# Designing a minibinder for a PucR helix-turn-helix protein

Target sequence: MSYYYLIINGINQVNQEDYQAILSLFSEMMYRPSFKLETENLIIIAEMKEDISFYDVISNTNQEFYLNLSLYESIEFQTIEELLKDLKNKSSILEFNKVYLNEKILIYNRFKPIFDEKTRQEMLKEFYYDQEFLHMIKVFLERNQNSSEASKALYLHRNTLNNRIEKFYKITGYDLRKFEDAALIYIIVKDC

Starting binder sequence: SKEEEEFKQSFKRFLKLIFPDATDEDAEESFEEVKKFKDESGGKISVNEIVDLALSKYYVKKQQ

Modelled complex:
Amino acid sequence: MSYYYLIINGINQVNQEDYQAILSLFSEMMYRPSFKLETENLIIIAEMKEDISFYDVISNTNQEFYLNLSLYESIEFQTIEELLKDLKNKSSILEFNKVYLNEKILIYNRFKPIFDEKTRQEMLKEFYYDQEFLHMIKVFLERNQNSSEASKALYLHRNTLNNRIEKFYKITGYDLRKFEDAALIYIIVKDC
Amino acid sequence: SKEEEEFKQSFKRFLKLIFPDATDEDAEESFEEVKKFKDESGGKISVNEIVDLALSKYYVKKQQ
């Protein structure tokens, strides 16, 4: 038997009717949930973590109800005592700066201060505001820096892709064909 | 090989850049995990997989 919890931040700004609808939604999808309402947070403790995409759930909830809620999904615990200890710790340190958070994201964010927004802008130069270009970079890196595979996935001619990678290198100084540069750039674009 | 050694050194420089308190031993251990994963994946591993693996393995080790 395993336990997990959710923290839903921003619930204090939800009207009573929408709040009840949200409670019903989570009650229907989770096994044996219990709810605890705090000032800004709704705490949900449940059993037997299933294959539920709480990223999709909270994103759809925000869209349906025109809200800006954030959700933290915990890891699994063997006992309620372990869960409550983790919950107390997370309640004191969590910053709800994204719609969805989990343990892996928290680990990543602890190392991301090296790459704050000012640093990202300085590294990416004019490309910082070009989401299509940044997506192209991400696909290229995910396709093992293979121009043929990446260009096919992007529906681009290989020469176009290669020219864009060379342009990025000339403007920013980061050569996406070299591991060191590619790894640094990937860290700052992976969540774009 | 020469290419493998160059890759290893590039990986170690990257890891020490993002984790300044990493020792050479930490970097070597992390590289061996990446190499093991690469071998198990048929010799093909992308930059995103290498980075995500390195961050996960090093951070988990430090938490223990």
């Amino acid at each position: 038997m395993s336990y997990y919890y959710l923290i839903i931040n921003g619930i204090n700004q939800v009207n009573q009717e929408d709040y009840q609808a949200i409670l019903s939604l989570f009650s229907e999808m989770m096994y044996r949930p219990s709810f605890k309402l705090e000032t800004e947070n709704l705490i949900i403790i449940a059993e037997m973590k299933e294959d539920i995409s709480f990223y999709d759930v909270i994103s759809n909830t925000n869209q349906e109800f025109y809200l800006n809620l954030s959700l933290y999904e915990s890891i699994e615990f063997q006992t309620i005592e372990e869960l409550l200890k983790d919950l107390k710790n997370k309640s004191s340190i969590l910053e709800f700066n994204k719609v969805y958070l989990n343990e892996k994201i928290l680990i990543y964010n602890r190392f991301k201060p090296i790459f704050d927004e000012k640093t990202r802008q300085e590294m990416l130069k004019e490309f910082y505001y070009d989401q299509e270009f940044l997506h192209m970079i991400k696909v290229f890196l995910e396709r093992n820096q293979n121009s043929s595979e990446a260009s096919k996935a992007l529906y681009l001619h290989r020469n176009t892709l290669n020219n864009r990678i060379e342009k990025f290198y000339k403007i920013t100084g980061y050569d996406l064909r070299k591991f060191e540069d590619a790894a640094l750039i990937y860290i700052i674009v992976k969540d774009c | 090989s020469k290419e493998e050694e160059e890759f290893k050194q590039s990986f170690k420089r990257f890891l020490k850049l993002i984790f300044p308190d990493a020792t050479d031993e930490d970097a070597e251990e992390s590289f061996e995990e990446v190499k093991k994963f690469k071998d198990e994946s048929g010799g093909k591993i992308s930059v995103n997989e290498i980075v995500d693996l390195a961050l996960s393995k090093y951070y988990v080790k430090k938490q223990q």

The target is a PucR C-terminal helix-turn-helix domain-containing protein from Paracholeplasma, possibly just one domain of it. The site is largely helical, combining hydrophobic residues such as Phe111, Phe179 and Ile187 with charged ones such as Glu142, Glu180 and Lys190. The binder faces it mainly with helices 1 and 3.

All structures and outcomes here are computed, not measured, and may be mistaken. Each step mutates the best binder so far, called the parent sequence. The binder has 64 residues, so any higher residue number belongs to the target.

## Step 1: Ile18Thr and Phe19Gln

Problem: What happens with two polar replacements where helix 1 ends?

Solution: The variant ranks worse. In the parent sequence, Ile18 rests against the target's Phe115 and Ile187, and Phe19 against Phe111. The variant has no reliable pose to inspect, but polar side chains probably suit this oily patch poorly.

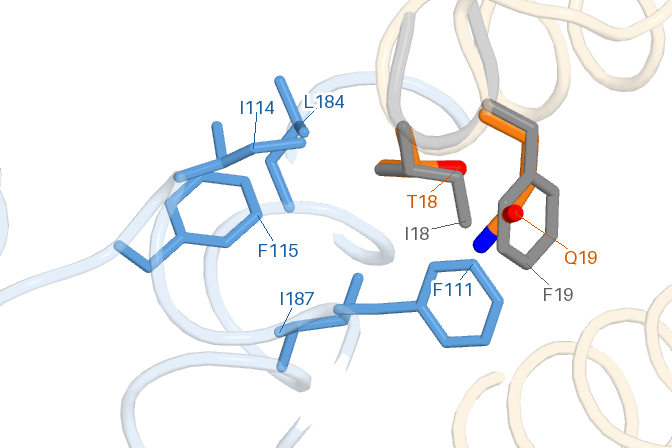
Ile18Thr and Phe19Gln near Phe111, Phe115 and Ile187, with old side chains in gray, new ones in orange and target residues in blue. The close-ups each come from a single predicted structure, whose polar contacts are dashed; the text goes by what most predictions agree on, which may be fewer bonds.

## Step 2: Phe14Glu and Tyr59Arg

Problem: How do charges fare in place of aromatic rings on helices 1 and 3?

Solution: This pair ranks far worse. Phe14 normally touches the target's Phe179, Ala183, Leu184 and Ile187, while Tyr59 meets Ile107 and Arg110. The new placement is uncertain. Plausibly, Glu14 is costly to bury and Arg59 is repelled by Arg110.

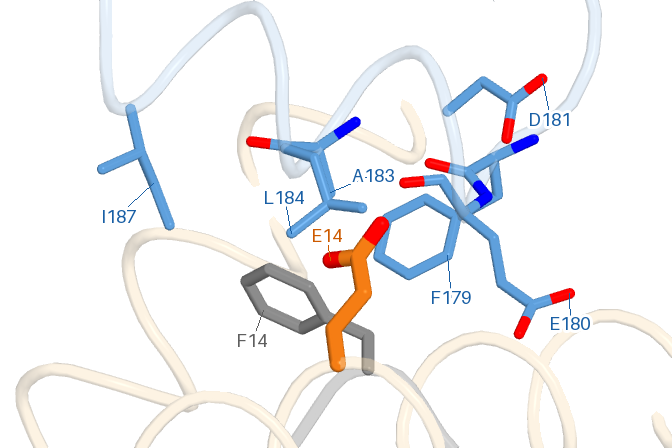
Phe14Glu beside the target's Phe179, Ala183, Leu184 and Ile187.

## Step 3: Phe11Leu and Leu55Ala

Problem: What comes of smaller nonpolar residues on the same two helices?

Solution: The result ranks worse. Phe11 lies against the target's Phe179, whereas Leu55 has no consistent target contact at this stage. With no trustworthy pose for the variant, the cause could be lost ring packing, a looser binder core, or both.

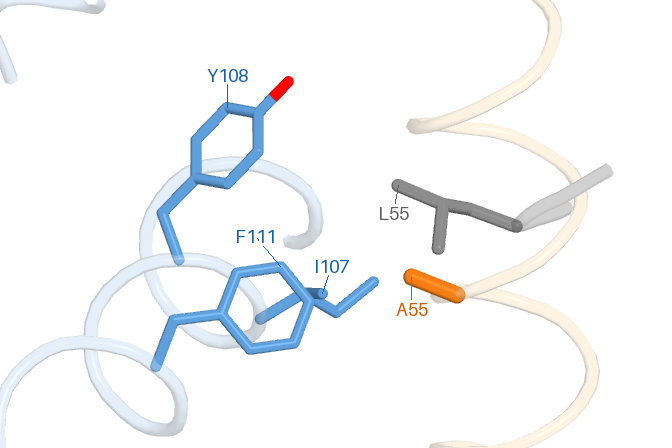
Leu55Ala with the target's Ile107, Tyr108 and Phe111.

## Step 4: Ser46Ile and Asp52Leu

Problem: What if the loop before helix 3 and the helix itself become more hydrophobic?

Solution: The design ranks worse, and its position on the target is unclear. Ser46 sits against the target's Glu142 and Asn144. Asp52 makes a hydrogen bond to Tyr186 and a salt bridge to Lys190, neither of which a leucine side chain can supply.

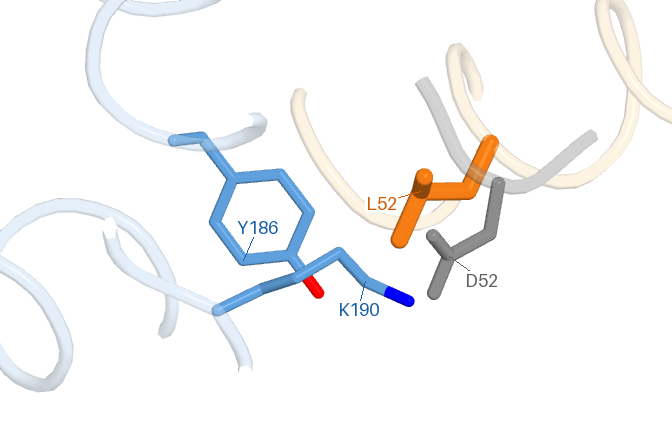
Asp52Leu next to the target's Tyr186 and Lys190.

## Step 5: Phe7Leu and Asp52Glu

Problem: How do conservative swaps in helices 1 and 3 compare?

Solution: These rank worse, so the starting design remains the parent sequence. Phe7 is another ring against the target's Phe179. Glu52 keeps the negative charge, but its extra length may misalign it with Tyr186 and Lys190. No dependable pose emerges, and either mutation could be responsible.

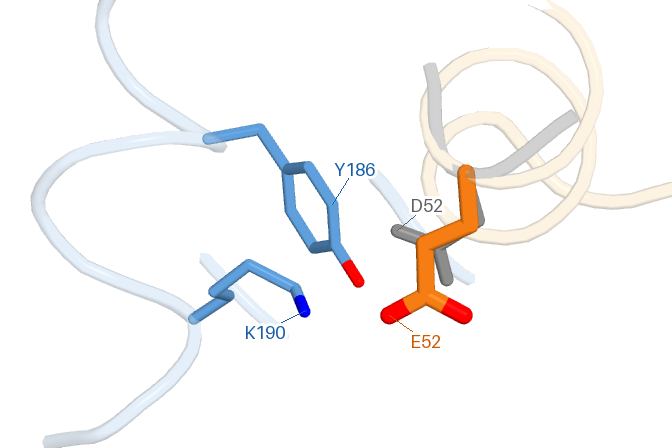
Asp52Glu alongside the target's Tyr186 and Lys190.

## Step 6: Glu32Gln and Asn48Pro

Problem: What follows from removing a charge in helix 2 and putting proline near the start of helix 3?

Solution: The pair ranks far better and becomes the parent sequence. Pro48 keeps the asparagine's contacts with the target's Glu142 and Tyr186 and adds Leu141. Val47 gains Ala183, while Ser46 loses Glu142. Proline fits well in a helix's first turn and may stiffen it here. Position 32 has no lasting target contact either way, so Pro48 is the likelier contributor, though it is not tested alone.

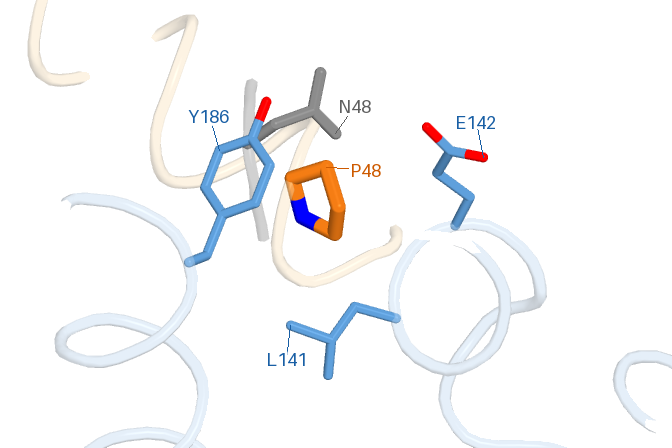
Asn48Pro with the target's Leu141, Glu142 and Tyr186.

## Step 7: Val47Ala and Ile50Val

Problem: What does trimming two side chains early in helix 3 do?

Solution: It ranks far worse. Val47 sits on the target's Phe179, Ala182 and Ala183, and Ile50 also presses on Phe179. The variant cannot be placed reliably, but removing carbons from both probably leaves a gap around that ring.

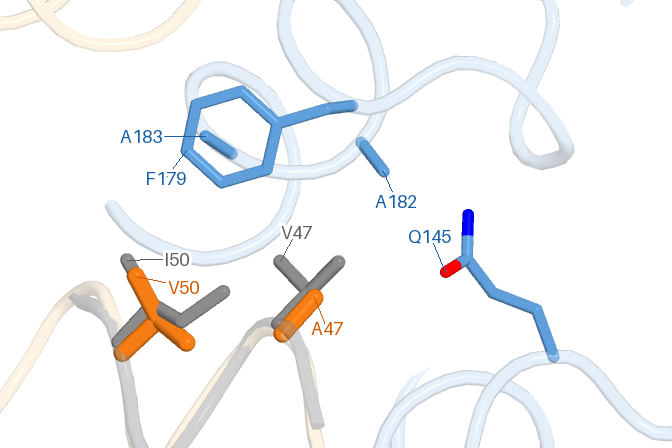
Val47Ala and Ile50Val near the target's Phe179, Ala182 and Ala183.

## Step 8: Ile45Ala and Leu55Val

Problem: And what about trimming in the loop and farther along helix 3?

Solution: This version ranks better, and both mutations are carried forward. Position 45 only grazes the target's Asn144 before and after. Leu55 by now touches Phe111, and valine does too. Ser46 gains contact with Asn144, but such small differences do not clearly explain the improvement.

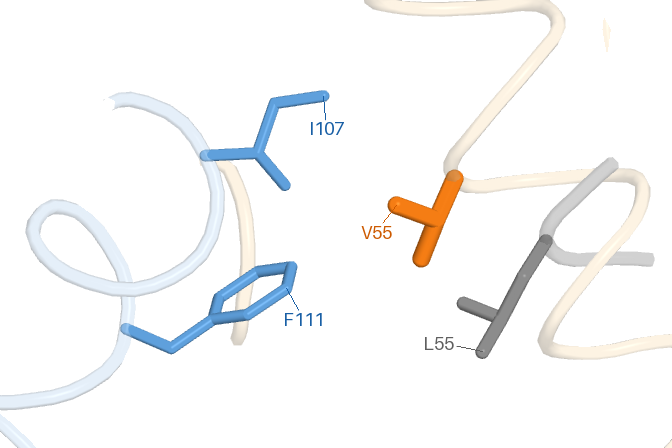
Leu55Val beside the target's Ile107 and Phe111.

## Step 9: Arg13Glu and Phe14Thr

Problem: How does helix 1 respond to a reversed charge and a small polar neighbor?

Solution: The variant ranks worse. The salt bridge from Arg13 to the target's Glu180 gives way to two nearby negative charges. Thr14 keeps Phe179 but loses Ala183, Leu184 and Ile187. The binder shifts and Ser10 gains a hydrogen bond to Glu180, apparently too little to compensate.

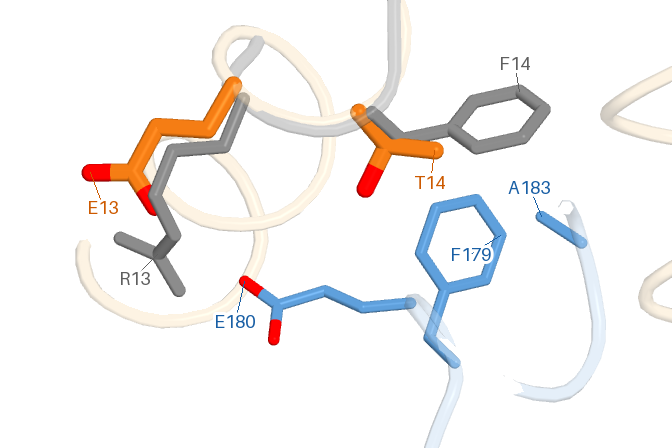
Arg13Glu and Phe14Thr with the target's Phe179, Glu180 and Ala183.

## Step 10: Ile18Gly and Tyr59Ile

Problem: Where does glycine in helix 1, paired with isoleucine in helix 3, land?

Solution: It ranks far worse. Ile18 in this parent sequence contacts the target's Phe111 and Ile187, but glycine merely brushes the surface, and Phe19 loses Phe111 too. Ile59 keeps Ile107 and drops Arg110. New contacts elsewhere, including a backbone hydrogen bond from Lys44 to Asn144, seem unable to replace the lost packing.

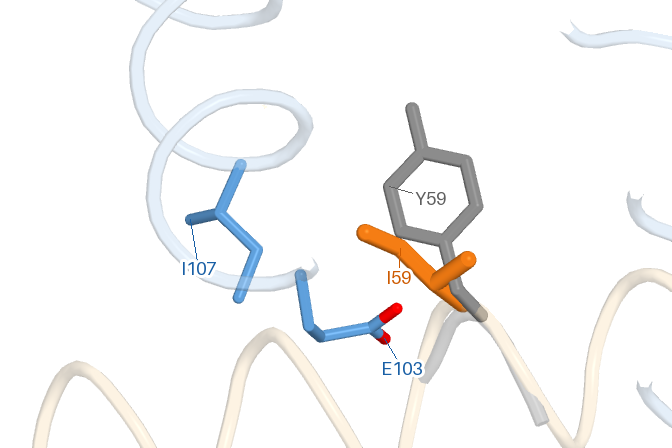
Tyr59Ile near the target's Glu103 and Ile107.

## Step 11: Arg13Ser and Val55Ser

Problem: What is the effect of one serine on each of helices 1 and 3?

Solution: Together they rank far worse. Ser13 hardly reaches the target's Glu180, so the salt bridge disappears. Ser55 only skims Phe111, where valine sat firmly. A charge pair and a hydrophobic contact vanish at once, and their costs cannot be separated.

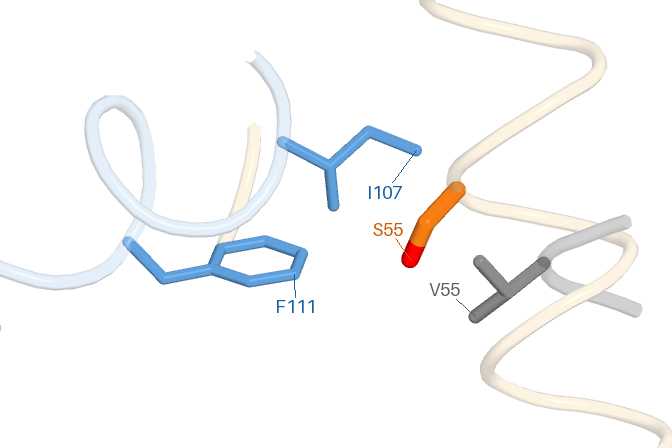
Val55Ser next to the target's Ile107 and Phe111.

## Step 12: Pro48Lys and Gln63Lys

Problem: How does helix 3 fare with a lysine near each end?

Solution: The design ranks far worse. Lys48 retains the target's Glu142 and Tyr186 but loses Leu141. Val47 trades Phe179 for Gln145 and Tyr186, and Asp52 loses its hydrogen bond to Tyr186, suggesting that the helix sits differently. Gln63's hydrogen bond to Lys90 is replaced by a salt bridge to Asp86, with the positive Lys90 uncomfortably close.

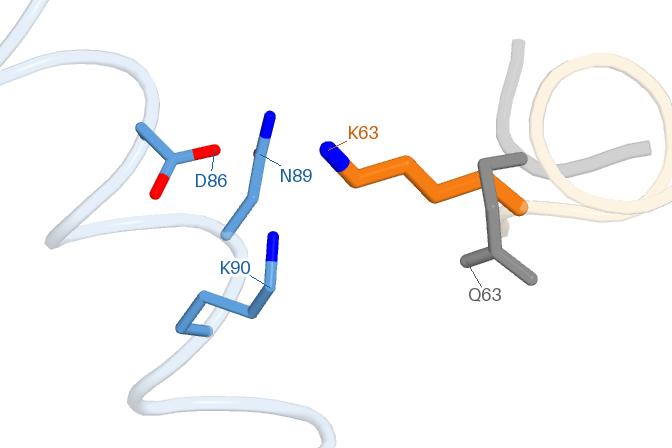
Gln63Lys among the target's Asp86, Asn89 and Lys90.

## Step 13: Ser46Asn and Tyr59Leu

Problem: What happens with an amide in the loop and leucine late in helix 3?

Solution: The combination ranks better and is the new parent sequence. Ser46 touched only the target's Asn144, while Asn46 also contacts Glu142 and hydrogen-bonds to its backbone, which may anchor the loop. Leu59 keeps Ile107 and gives up Arg110. That same loss occurs in step 10, hinting that Gly18 was the larger problem there.

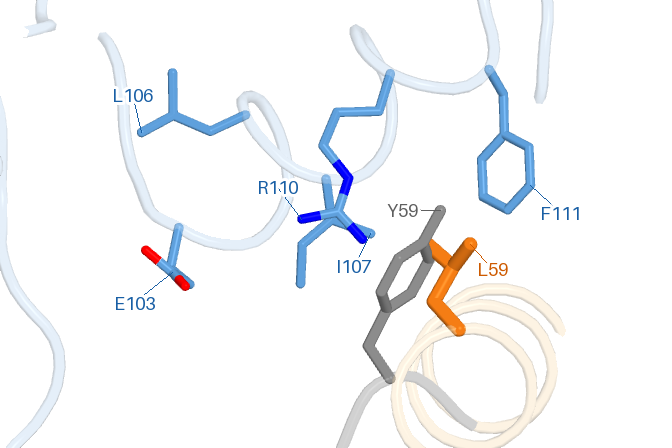
Tyr59Leu with the target's Ile107, Arg110 and Phe111.

## Step 14: Phe19Tyr and Asp52Gly

Problem: What results from adding a hydroxyl after helix 1 and removing a side chain in helix 3?

Solution: This one ranks far worse. Tyr19 has only a faint contact with the target's Phe111. Gly52 loses both the Tyr186 hydrogen bond and the Lys190 salt bridge, and Leu59 comes away from Ile107. Glycine may also destabilize the helix.

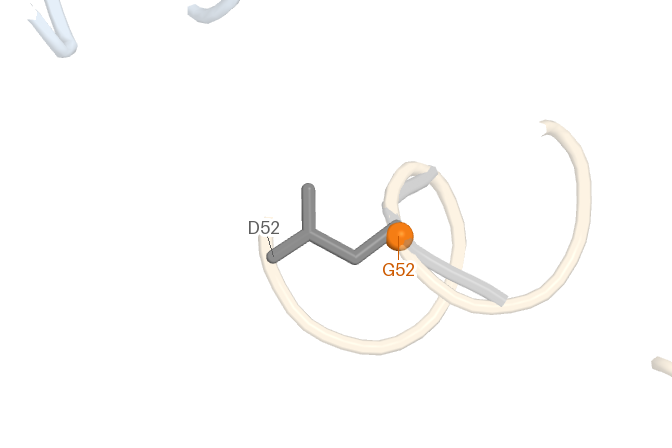
A close-up of Asp52Gly, with no target residue near enough to draw.

## Step 15: Leu17Met and Asn46Arg

Problem: How do longer, flexible side chains do in helix 1 and the loop?

Solution: They rank far worse. Met17 touches the target's Leu184 just as leucine does. Arg46 keeps Asn144 and the hydrogen bond to Glu142's backbone, but neither it nor Pro48 still packs against Glu142. A looser fit there may contribute, although the contacts explain little of so large a drop.

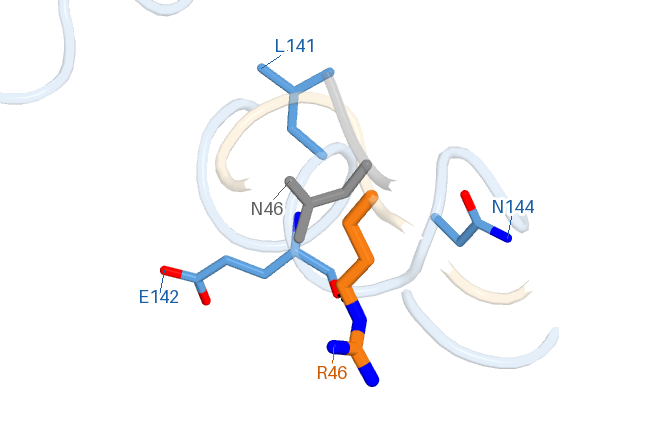
Asn46Arg near the target's Leu141, Glu142 and Asn144.

## Step 16: Asn46Ser and Pro48Asn

Problem: What if positions 46 and 48 return to their starting residues?

Solution: The reversal ranks far worse. Ser46 touches the target's Glu142 and Asn144 without the backbone hydrogen bond. Asn48 loses Leu141, while Val47 picks up Gln145. Because Gln32 and Leu59 remain, this supports a role for the Asn46 and Pro48 pair in the earlier gains.

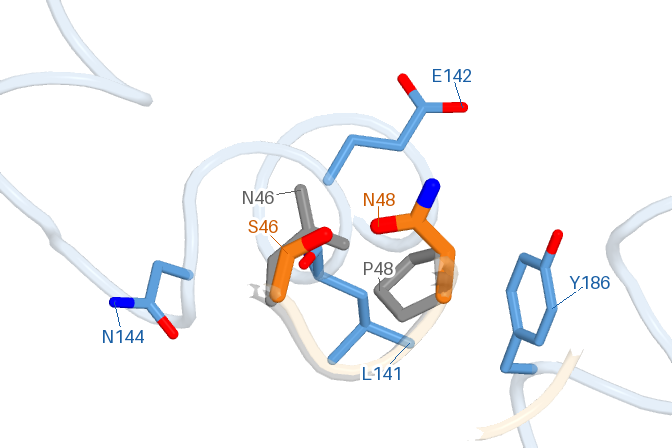
Asn46Ser and Pro48Asn with the target's Leu141, Glu142, Asn144 and Tyr186.

## Step 17: Phe14Leu and Pro48Phe

Problem: What does taking a phenylalanine from helix 1 and adding one to helix 3 do?

Solution: The exchange ranks worse. Phe48 spreads across the target's Leu141, Gln145, Phe179, Ala182, Ala183 and Tyr186, but the binder shifts. Leu14 scarcely touches the target, Phe11 loses Phe179, Leu17 loses Leu184, and Ile18 trades Ile187 for Leu184. The added contacts probably come at the expense of helix 1's fit.

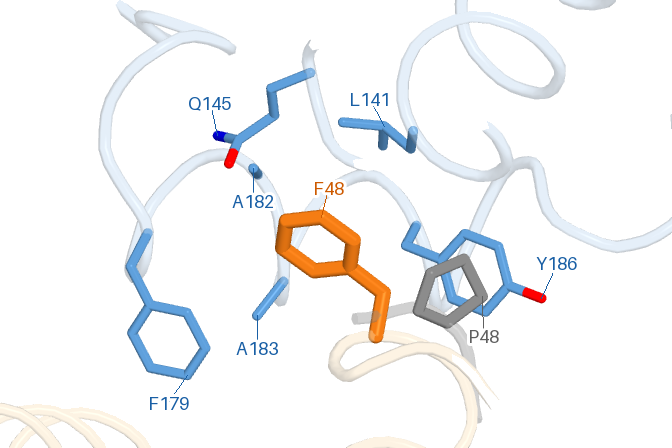
Pro48Phe among the target's Leu141, Phe179, Ala182 and Tyr186.

## The resulting design

The best design comes from step 13 and carries Glu32Gln, Ile45Ala, Ser46Asn, Asn48Pro, Leu55Val and Tyr59Leu. It ranks far better than the start, and its interface is predicted with confidence.

Final sequence: SKEEEEFKQSFKRFLKLIFPDATDEDAEESFQEVKKFKDESGGKANVPEIVDLAVSKYLVKKQQ

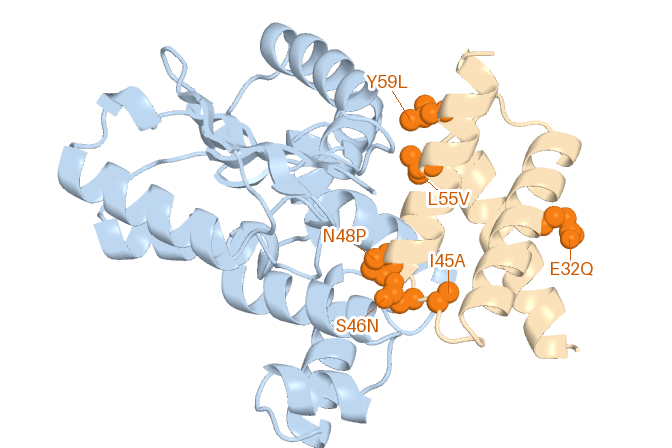
The final complex, with the target in pale blue, the binder in pale orange and side chains that differ from the start as orange spheres.

## What this target wants

Since mutations come in pairs, preferences at single positions are inferences. The predictions favor a hydrophobic center, with the binder's Phe14 spanning the target's Phe179, Ala183, Leu184 and Ile187. Phe7, Phe11, Val47 and Ile50 surround Phe179, while Leu17, Ile18 and the unmutated Val51 extend the packing. Toward the target's Phe111 and Ile107, the models favor Phe19 and modest nonpolar residues at 55 and 59.

At the edges, they favor specific polar partners: Arg13 for the target's Glu180, Asp52 for Tyr186 and Lys190, and Asn46 for the backbone of Glu142. Beside these, compact, rigid Pro48 fits against Leu141.

The predictions argue against shrinking the central side chains or making them polar, introducing glycine into the contacting helices, breaking either salt bridge, and putting long or bulky residues at 46 and 48.